Substitutions in a nanobody against a bacterial TetR-type protein

The target, a bacterial HTH TetR-type domain-containing protein: MVRDAEATRQRLLEAARDEFATYGIAGARVDRIAAAAQSNKAQIYHYFGNKDGLFDAVFDDMCRVTLDEVPIDATDLPEYAGRLFDSYRRRPWVQRIATWYRLERASTADLLPIVVASNTAKIEAISAAQRAGTLPDRFAPSVLLGLVLHLSGFWSSNTPEFDAAVDIASPDAQRRVVVDAVAALVS

The starting nanobody: QVQLVESGGGLVQAGGSLRLSCAASGSIGSIYVRGWYRQAPGKQRELVATIMSEGLIIYADSVKGRFTISRDNAKNTVYLQMNSLKPEDTAVYYCRHLDVTRKTVDDYWGQGTQVTVSS

Predicted starting complex, target first:
């Protein structure tokens, strides 16, 4: 039944998300994912092909959710970054999985097509705003996007040493730092 | 590989409407960005609107509220409904299709269709 298959697929994605966030791609175990989803390995291979295909599906799903929740607004990149910060607070596994991806997959030739497509669309939005004169053209549109995305995740990737040194703990104050940093970047 | 056929351009009075179509054929992947760009004489080509295979839509600020991008997946066709047209919308409108796989990024452009808005 279509609803039963979708429910199973979704349980597998959620279990995989938690496994990948905790153990990375290489450390993730398909048998733990299957057990956590109250499913079996055959279902994982049926829906996703293999562990890499399962990871791609997890990454694709979290990209789609983020794109839907926080569409780019090239007329207000500071607030766009603030809204990304809010989203990462609600979904802390997003930045963990993105970090594992960067560490483990950076040297491969394989692309995540959803990331390429979404970055292309975002770069075009920034480029259009630069041509319209509503954003400075100090940085190429792709570079500016990268800087904004990195700043939006600033509070998600700090070391314990930095967290111990920094005085800014409230979510509102942390958000203001992100918004103000991007505002300075695009001034 | 991917062929794009544009239609729907023409001459229209200011305040009028036109609907552009971009039908794609050939080997279309499951992940893509499709959209409309325009180029007025003596100006650089600029984004008008895009839609991702996943449904994300982006509009240029100059067309927000007046233009609507949509698609019919069964026909592999993307539409641009252009309302409240202004003389500054006069341009050649190009369909673009960016087809993305794990290994390649393939960029396709249509031949362009003229839109002329008279005052």
């Amino acid at each position: 039944m279509v609803r039963d298959a979708e429910a199973t697929r979704q349980r597998l994605l959620e279990a995989a998300r938690d496994e990948f966030a905790t153990y990375g791609i290489a450390g993730a175990r398909v048998d733990r994912i299957a057990a956590a989803a109250q499913s079996n390995k055959a279902q994982i291979y049926h829906y996703f092909g293999n562990k890499d295909g399962l990871f791609d599906a997890v990454f694709d799903d979290m990209c789609r959710v983020t794109l839907d929740e926080v569409p780019i607004d090239a007329t207000d990149l500071p607030e766009y970054a603030g809204r990304l910060f809010d989203s990462y607070r609600r979904r802390p596994w997003v930045q963990r999985i993105a970090t594992w991806y960067r560490l483990e997959r950076a040297s491969t030739a394989d692309l995540l097509p959803i990331v390429v497509a979404s970055n292309t669309a975002k770069i075009e939005a920034i480029s259009a705003a630069q041509r319209a004169g509503t954003l400075p053209d100090r940085f190429a549109p792709s570079v500016l996007l990268g800087l904004v995305l990195h700043l939006s995740g600033f509070w998600s990737s700090n070391t314990p040493e930095f967290d111990a040194a920094v005085d800014i703990a409230s979510p509102d104050a942390q958000r203001r730092v992100v918004v103000d940093a991007v505002a300075a970047l695009v001034s | 590989q991917v062929q794009l056929v544009e239609s729907g351009g023409g001459l229209v009075q200011a305040g009028g409407s036109l609907r552009l179509s971009c039908a794609a054929s050939g080997s279309i992947g499951s992940i893509y960005v499709r959209g409309w760009y325009r180029q007025a004489p003596g100006k650089q080509r600029e984004l008008v609107a895009t839609i991702m295979s996943e449904g994300l839509i982006i509009y240029a600020d100059s067309v927000k509220g007046r233009f609507t991008i949509s698609r019919d997946n069964a026909k592999n066709t993307v539409y641009l409904q252009m309302n409240s047209l202004k003389p500054e919308d006069t341009a050649v409108y190009y369909c673009r299709h960016l087809d993305v796989t794990r290994k390649t990024v393939d960029d396709y452009w249509g031949q362009g269709t003229q839109v002329t808005v008279s005052s």

The site is mostly helical. Binder CDR2 lies against target R64, L67, I114 and their neighbours, while CDR1 and CDR3 cover the stretch from P113 to T120. Binder R96 pairs with target E124, and binder R102 and K103 reach an acidic patch around D110. Residues are numbered sequentially along each chain, without an antibody numbering scheme.

All structures and binding outcomes here are computed predictions, and none has been measured in an assay. Each design is made from, and compared with, the best one so far, called the template. Substitutions are always in the binder.

Design 1. Binder E54, in CDR2, packs against target R64 and I114 and forms a salt bridge with R64. Would E54F strengthen the predicted grip on the target? Result: Yes, it does. F54 gives up the salt bridge but still lies against R64 and I114 and adds L67, while binder M52 loses target A117. Covering this nonpolar surface is probably worth more than the charge pair. The template now carries F54.

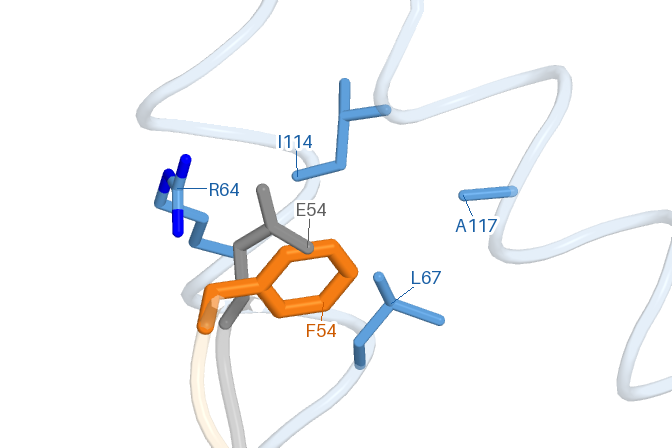
E54F beside target R64, L67, I114 and A117, with the old side chain gray, the new one orange and target residues blue. Dashes in these pictures mark polar contacts in a single prediction; the discussion ignores those that don't recur across predictions.

Design 2. In CDR3, binder R96 forms a salt bridge with target E124, and binder T101 grazes target L111 and P113. After R96N and T101L, is the binder predicted to attach better than before? Result: No, far less well, and no reliable pose emerges. Asparagine cannot replace the charge pair, and leucine adds bulk beside the target, but either change could be responsible. The template is unchanged.

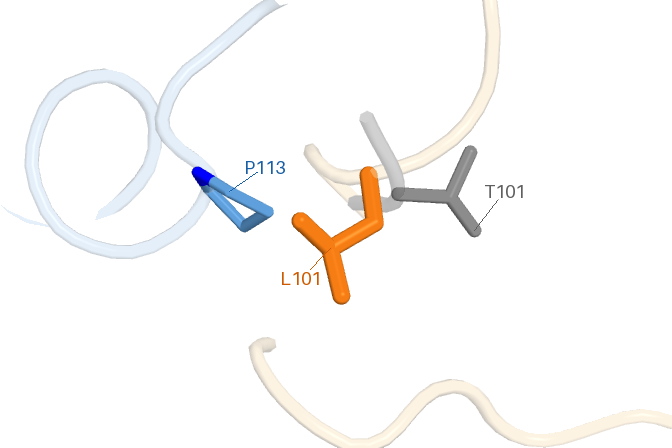
T101L near target P113, with the variant laid onto the template's pose.

Design 3. Binder M52, in CDR2, now rests on target S118 and A121, and binder T104, in CDR3, only brushes target L111. Do M52Y and T104I make the modelled binding better? Result: No, it is far worse, and the binder cannot be placed with confidence. A rigid ring at 52 may crowd the target helix, though its effect cannot be separated from that of T104I. Neither is kept.

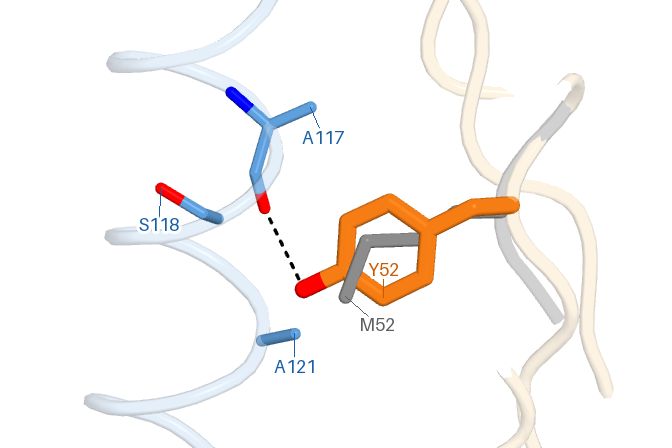
M52Y beside target A117, S118 and A121.

Design 4. Binder D106, in CDR3, has no steady contact with the target. Does D106R strengthen or weaken the predicted complex? Result: It does neither. R106 also stays clear of the target, which likely explains why reversing the charge matters so little. The template keeps D106.

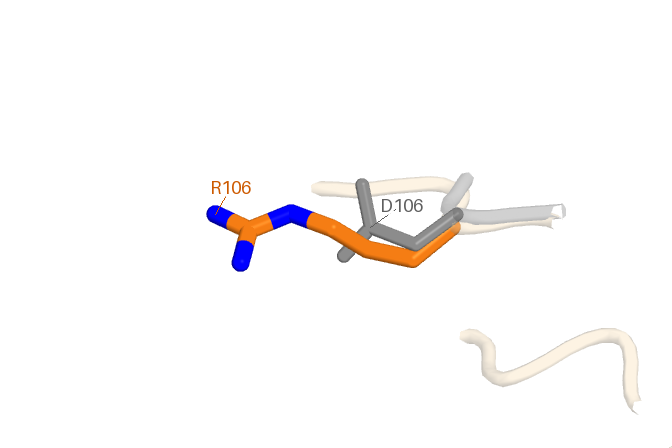
D106R, with no target residue close enough to be drawn.

Design 5. Binder F54 lies against target R64, L67 and I114. Would F54W strengthen the modelled grip? Result: No, it weakens it. W54 keeps those partners and also reaches A117 and S118, so the contacts alone do not explain the loss. The larger ring may fit less comfortably even while touching more surface. F54 stays.

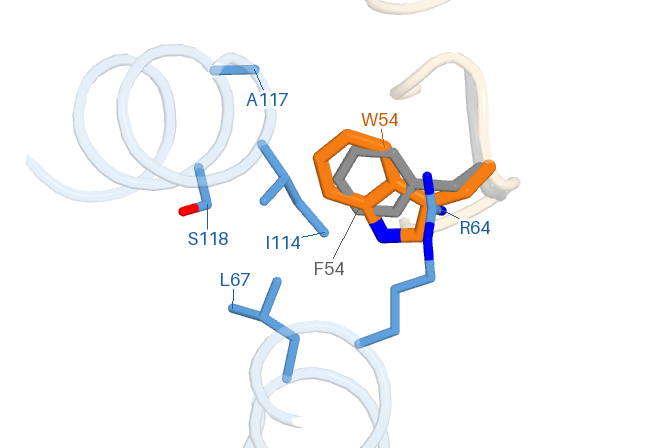
F54W among target R64, L67, I114, A117 and S118.

Design 6. The same binder ring at 54 covers target R64, L67 and I114. After F54L, is the binder expected to attach better? Result: No, it attaches less well. L54 holds only I114, and binder L56 also loses L67. Binder M52 regains target A117 and binder I58 picks up target I72 and A125, evidently without making up the difference. Leucine seems too small to span the patch, and F54 remains.

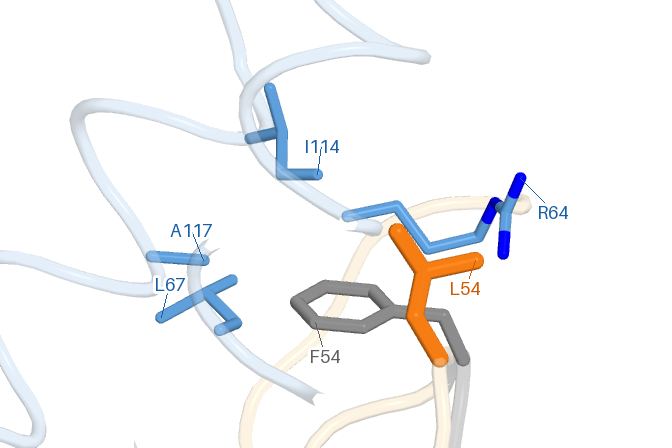
F54L beside target R64, L67, I114 and A117.

Design 7. Binder M52 sits against target S118 and A121. Does M52P improve predicted binding? Result: No, binding stays about the same. P52 hardly reaches A121, but binder F54 trades target R64 for A117 and S118, and binder L56 gains target P71. The neighbours appear to make up for the missing methionine, which suggests that its own contacts are dispensable. The template is unchanged.

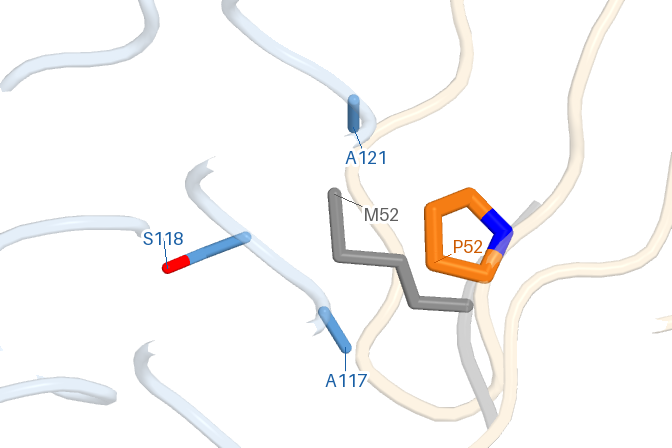
M52P beside target A117, S118 and A121.

Design 8. Binder M52 again starts on target S118 and A121. Does M52T strengthen or weaken the computed complex? Result: It strengthens it. T52 only skims A117 and A121, while binder F54 gains A117 and S118, and binder L56 exchanges L67 for A121. A short side chain probably lets these neighbours settle onto the helix. Proline makes room too, without a gain, perhaps because it constrains the backbone and cannot donate a hydrogen bond. T52 joins the template.

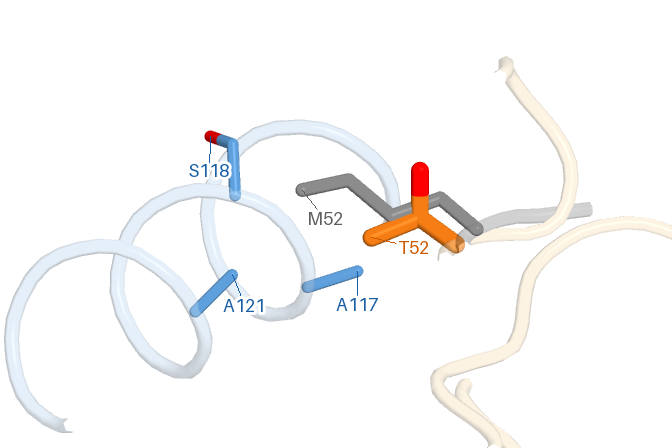
M52T beside target A117, S118 and A121.

Design 9. Binder V33, in CDR1, rests on target A117, and binder F54 now covers target L67, I114, A117 and S118. Would V33R and F54Y tighten the predicted grip? Result: No, they weaken it greatly, leaving no dependable pose. Both bring polar groups to largely nonpolar contacts, and arginine is much longer than valine. Either could disrupt the fit, and neither is kept.

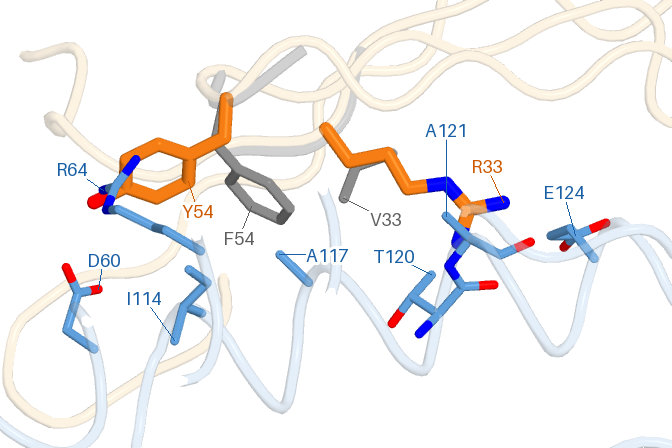
F54Y and V33R, laid onto the template's pose, near target R64, I114, A117, T120 and E124.

Design 10. Binder T101 makes only glancing contact with target L111 and P113. After T101M, is the binder predicted to attach better? Result: No, far less well. M101 touches the same residues just as lightly, so the contacts do not account for the drop. Threonine may help shape the CDR3 loop, which would also fit the loss in design 2. T101 stays.

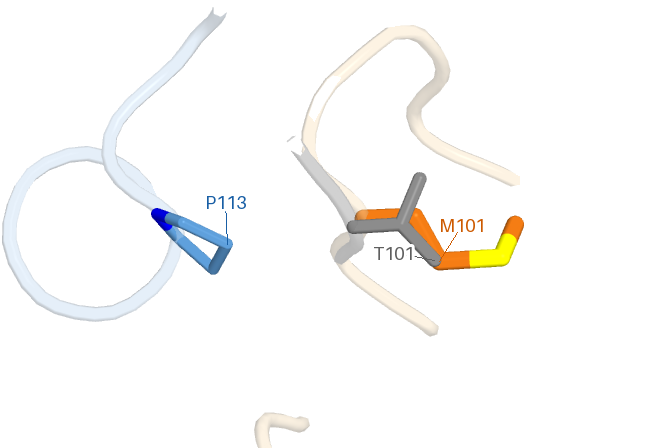
T101M near target P113.

Design 11. Binder F54 packs against target L67, I114, A117 and S118. Does F54E, which restores the starting residue, improve modelled binding? Result: No, binding is far worse. E54 recovers the salt bridge to R64, but of the ring's partners it keeps only I114. Binder V33 gains target T120. As in design 1, the charge pair seems a poor substitute for nonpolar packing, and the template keeps F54.

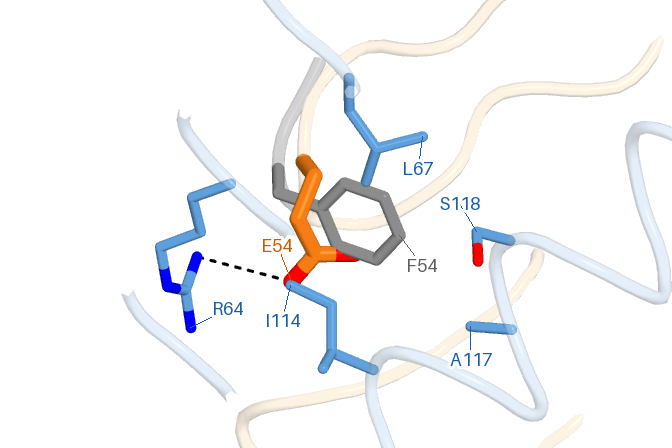
F54E among target R64, L67, I114, A117 and S118.

Design 12. Binder F54 covers the target patch around L67 and I114, and binder L98, in CDR3, leans on target T120. Do F54L and L98M strengthen or weaken the predicted complex? Result: They weaken it greatly, and the binder's position becomes uncertain. F54L is already unfavorable alone in design 6, so it probably contributes. That design has a different template, however, and the role of L98M is unresolved. Neither is carried forward.

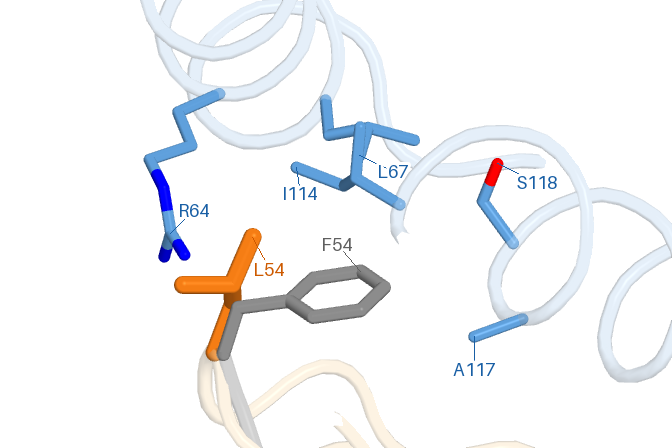
F54L, laid onto the template's pose, near target R64, L67, I114, A117 and S118.

Design 13. Binder L56, in CDR2, lies on target S118 and A121, while binder D106 makes no lasting target contact. Would L56M and D106R strengthen the modelled grip? Result: Yes, they do. M56 keeps both partners and extends to K122, and binder V33 gains target T120. R106 remains out of contact and has little effect alone in design 4, so the gain probably comes from methionine, whose flexible chain can lie along the hydrocarbon part of the lysine. Both substitutions enter the template.

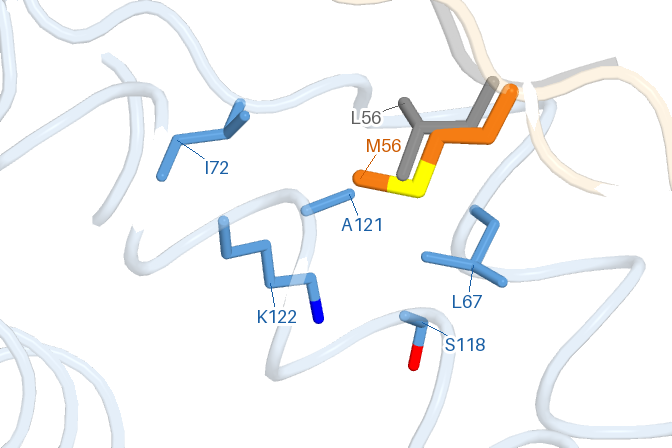
L56M among target L67, I72, S118, A121 and K122.

Design 14. Binder M56 runs along target S118, A121 and K122. After M56S, is the binder expected to attach better? Result: No, far less well. S56 merely brushes L67, and binder V33 loses target T120. New framework contacts, from binder Q44 and R45 to target R131 and from binder L47 to target A128, do not rescue it. Serine is probably too short to cover this part of the helix. M56 stays.

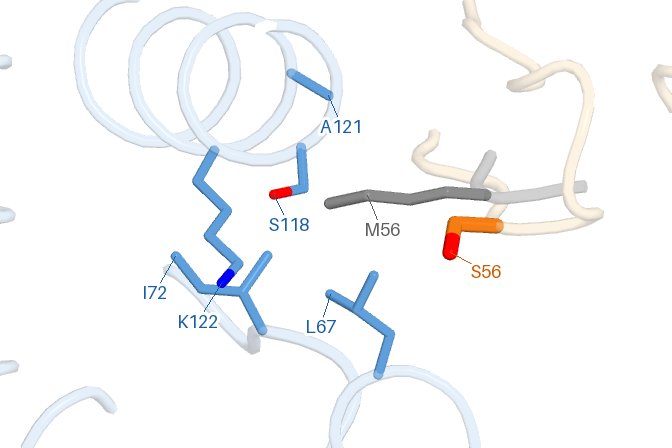
M56S among target L67, I72, S118, A121 and K122.

Design 15. Binder F54 occupies the surface formed by target L67, I114, A117 and S118. Does F54R make predicted binding better? Result: No, it is far worse, and the binder adopts a different pose. There R54 lies against target D56 and P113 and forms a salt bridge with D60. A positive charge likely suits the original patch poorly, since it is mostly nonpolar and bordered by R64. The template is unchanged.

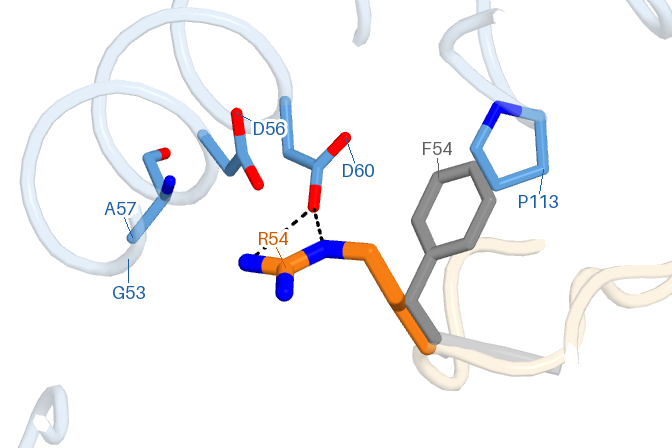
F54R near target D56, A57, D60 and P113, with the earlier binder laid onto the new pose.

Design 16. Binder M56 contacts target S118, A121 and the positively charged K122. Does M56E strengthen or weaken the computed complex? Result: It weakens it. E56 forms a salt bridge with K122, hydrogen-bonds to S118 and touches L67, but no longer packs on A121. Binder I58 gains target I72, while binder V33 loses target T120 and binder Q44 loses its hydrogen bond to target R131. The polar bonds may explain why the loss is milder than with serine, yet they apparently cannot replace methionine's packing. M56 remains.

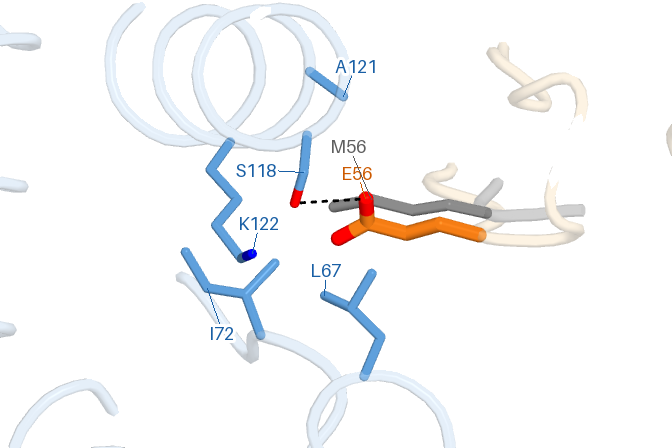
M56E among target L67, I72, S118, A121 and K122.

Design 17. Binder V33 rests on target A117 and T120. Binder R102 forms salt bridges with target D56 and D110 and a backbone hydrogen bond with L111, though it sits near the like-charged R105. Would V33Q and R102I strengthen the predicted grip? Result: No, they weaken it greatly. Q33 moves to A121 and hydrogen-bonds to E124. I102 keeps the backbone bond and still packs on D110, but the salt bridges are gone. Losing them is a plausible cause, as is losing valine's snug fit, and the two cannot be separated. Neither substitution is kept.

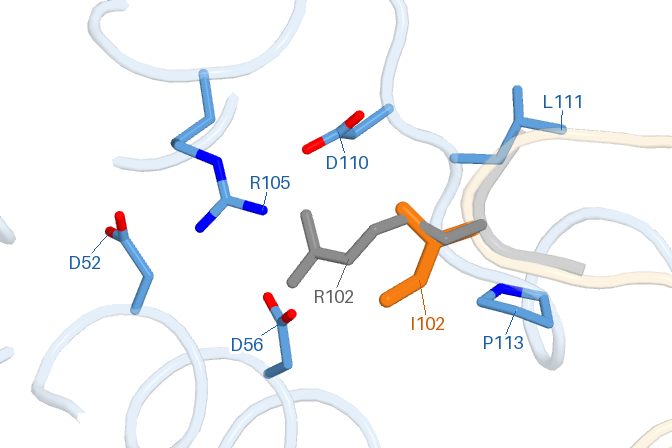
R102I near target D56, R105, D110, L111 and P113.

Design 18. Binder T50, in CDR2, has no steady target contact, and binder V100, in CDR3, packs against target P113 and V116. After T50I and V100T, is the binder predicted to attach better? Result: No, about as before. I50 gains A121 and E124, T100 trades V116 for L111, and binder K103 hydrogen-bonds to the backbone of target T108. Meanwhile binder M56 loses target K122 and binder L98 loses target T120. Gains and losses may simply cancel, and the template stands.

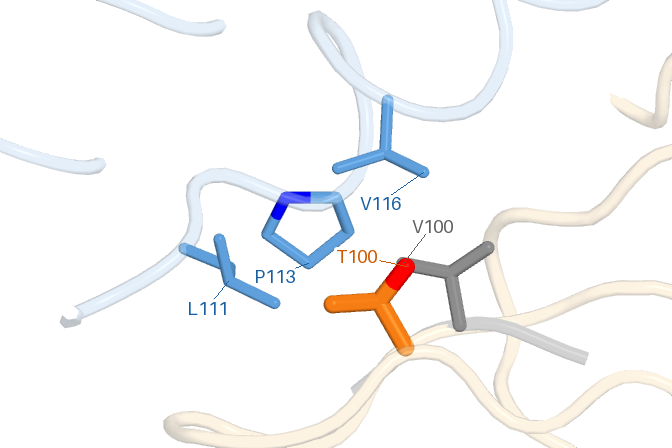
V100T beside target L111, P113 and V116.

The best design overall is design 13, which carries M52T, E54F, L56M and D106R. It is predicted to bind far better than the starting nanobody, with a confidently modelled interface.

Its sequence: QVQLVESGGGLVQAGGSLRLSCAASGSIGSIYVRGWYRQAPGKQRELVATITSFGMIIYADSVKGRFTISRDNAKNTVYLQMNSLKPEDTAVYYCRHLDVTRKTVRDYWGQGTQVTVSS

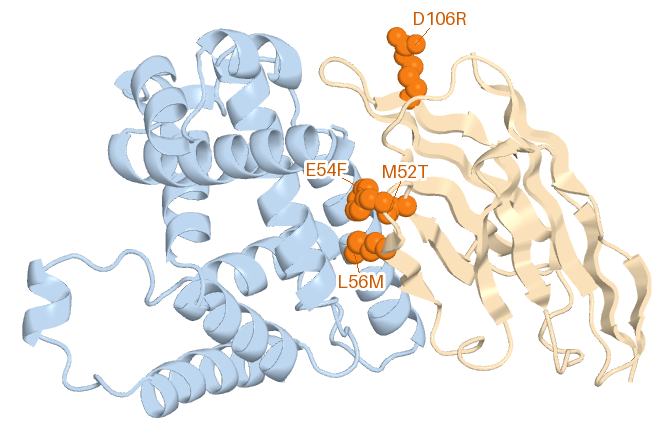
The whole final complex, with the target pale blue, the binder pale orange and the side chains that differ from the start as orange spheres.

Against this target, the predictions favor well-fitted nonpolar packing from CDR2. Binder position 54 does best with phenylalanine, spread over target L67, I114, A117 and S118. Position 56 favors a long, flexible, nonpolar side chain such as methionine along target S118, A121 and K122. Position 52 favors threonine, which seems to leave room for both.

Around this core, the best model keeps binder I31, V33, I58, L98 and V100 against the target surface from P113 to A125. Charged residues complete the interface: binder R96 with target E124, binder R102 with target D56 and D110, binder K103 with target D110, and binder E46 with target R131. None of these is tested alone, but designs that replace R96, R102 or V33 alongside another residue all fare far worse, so retaining them is the cautious choice.

The predictions argue against a charge, a leucine or a tryptophan at binder position 54, against serine or glutamate at 56, and against methionine in place of T101. At 54 and 56, a salt bridge gained at the cost of nonpolar packing lowers predicted binding.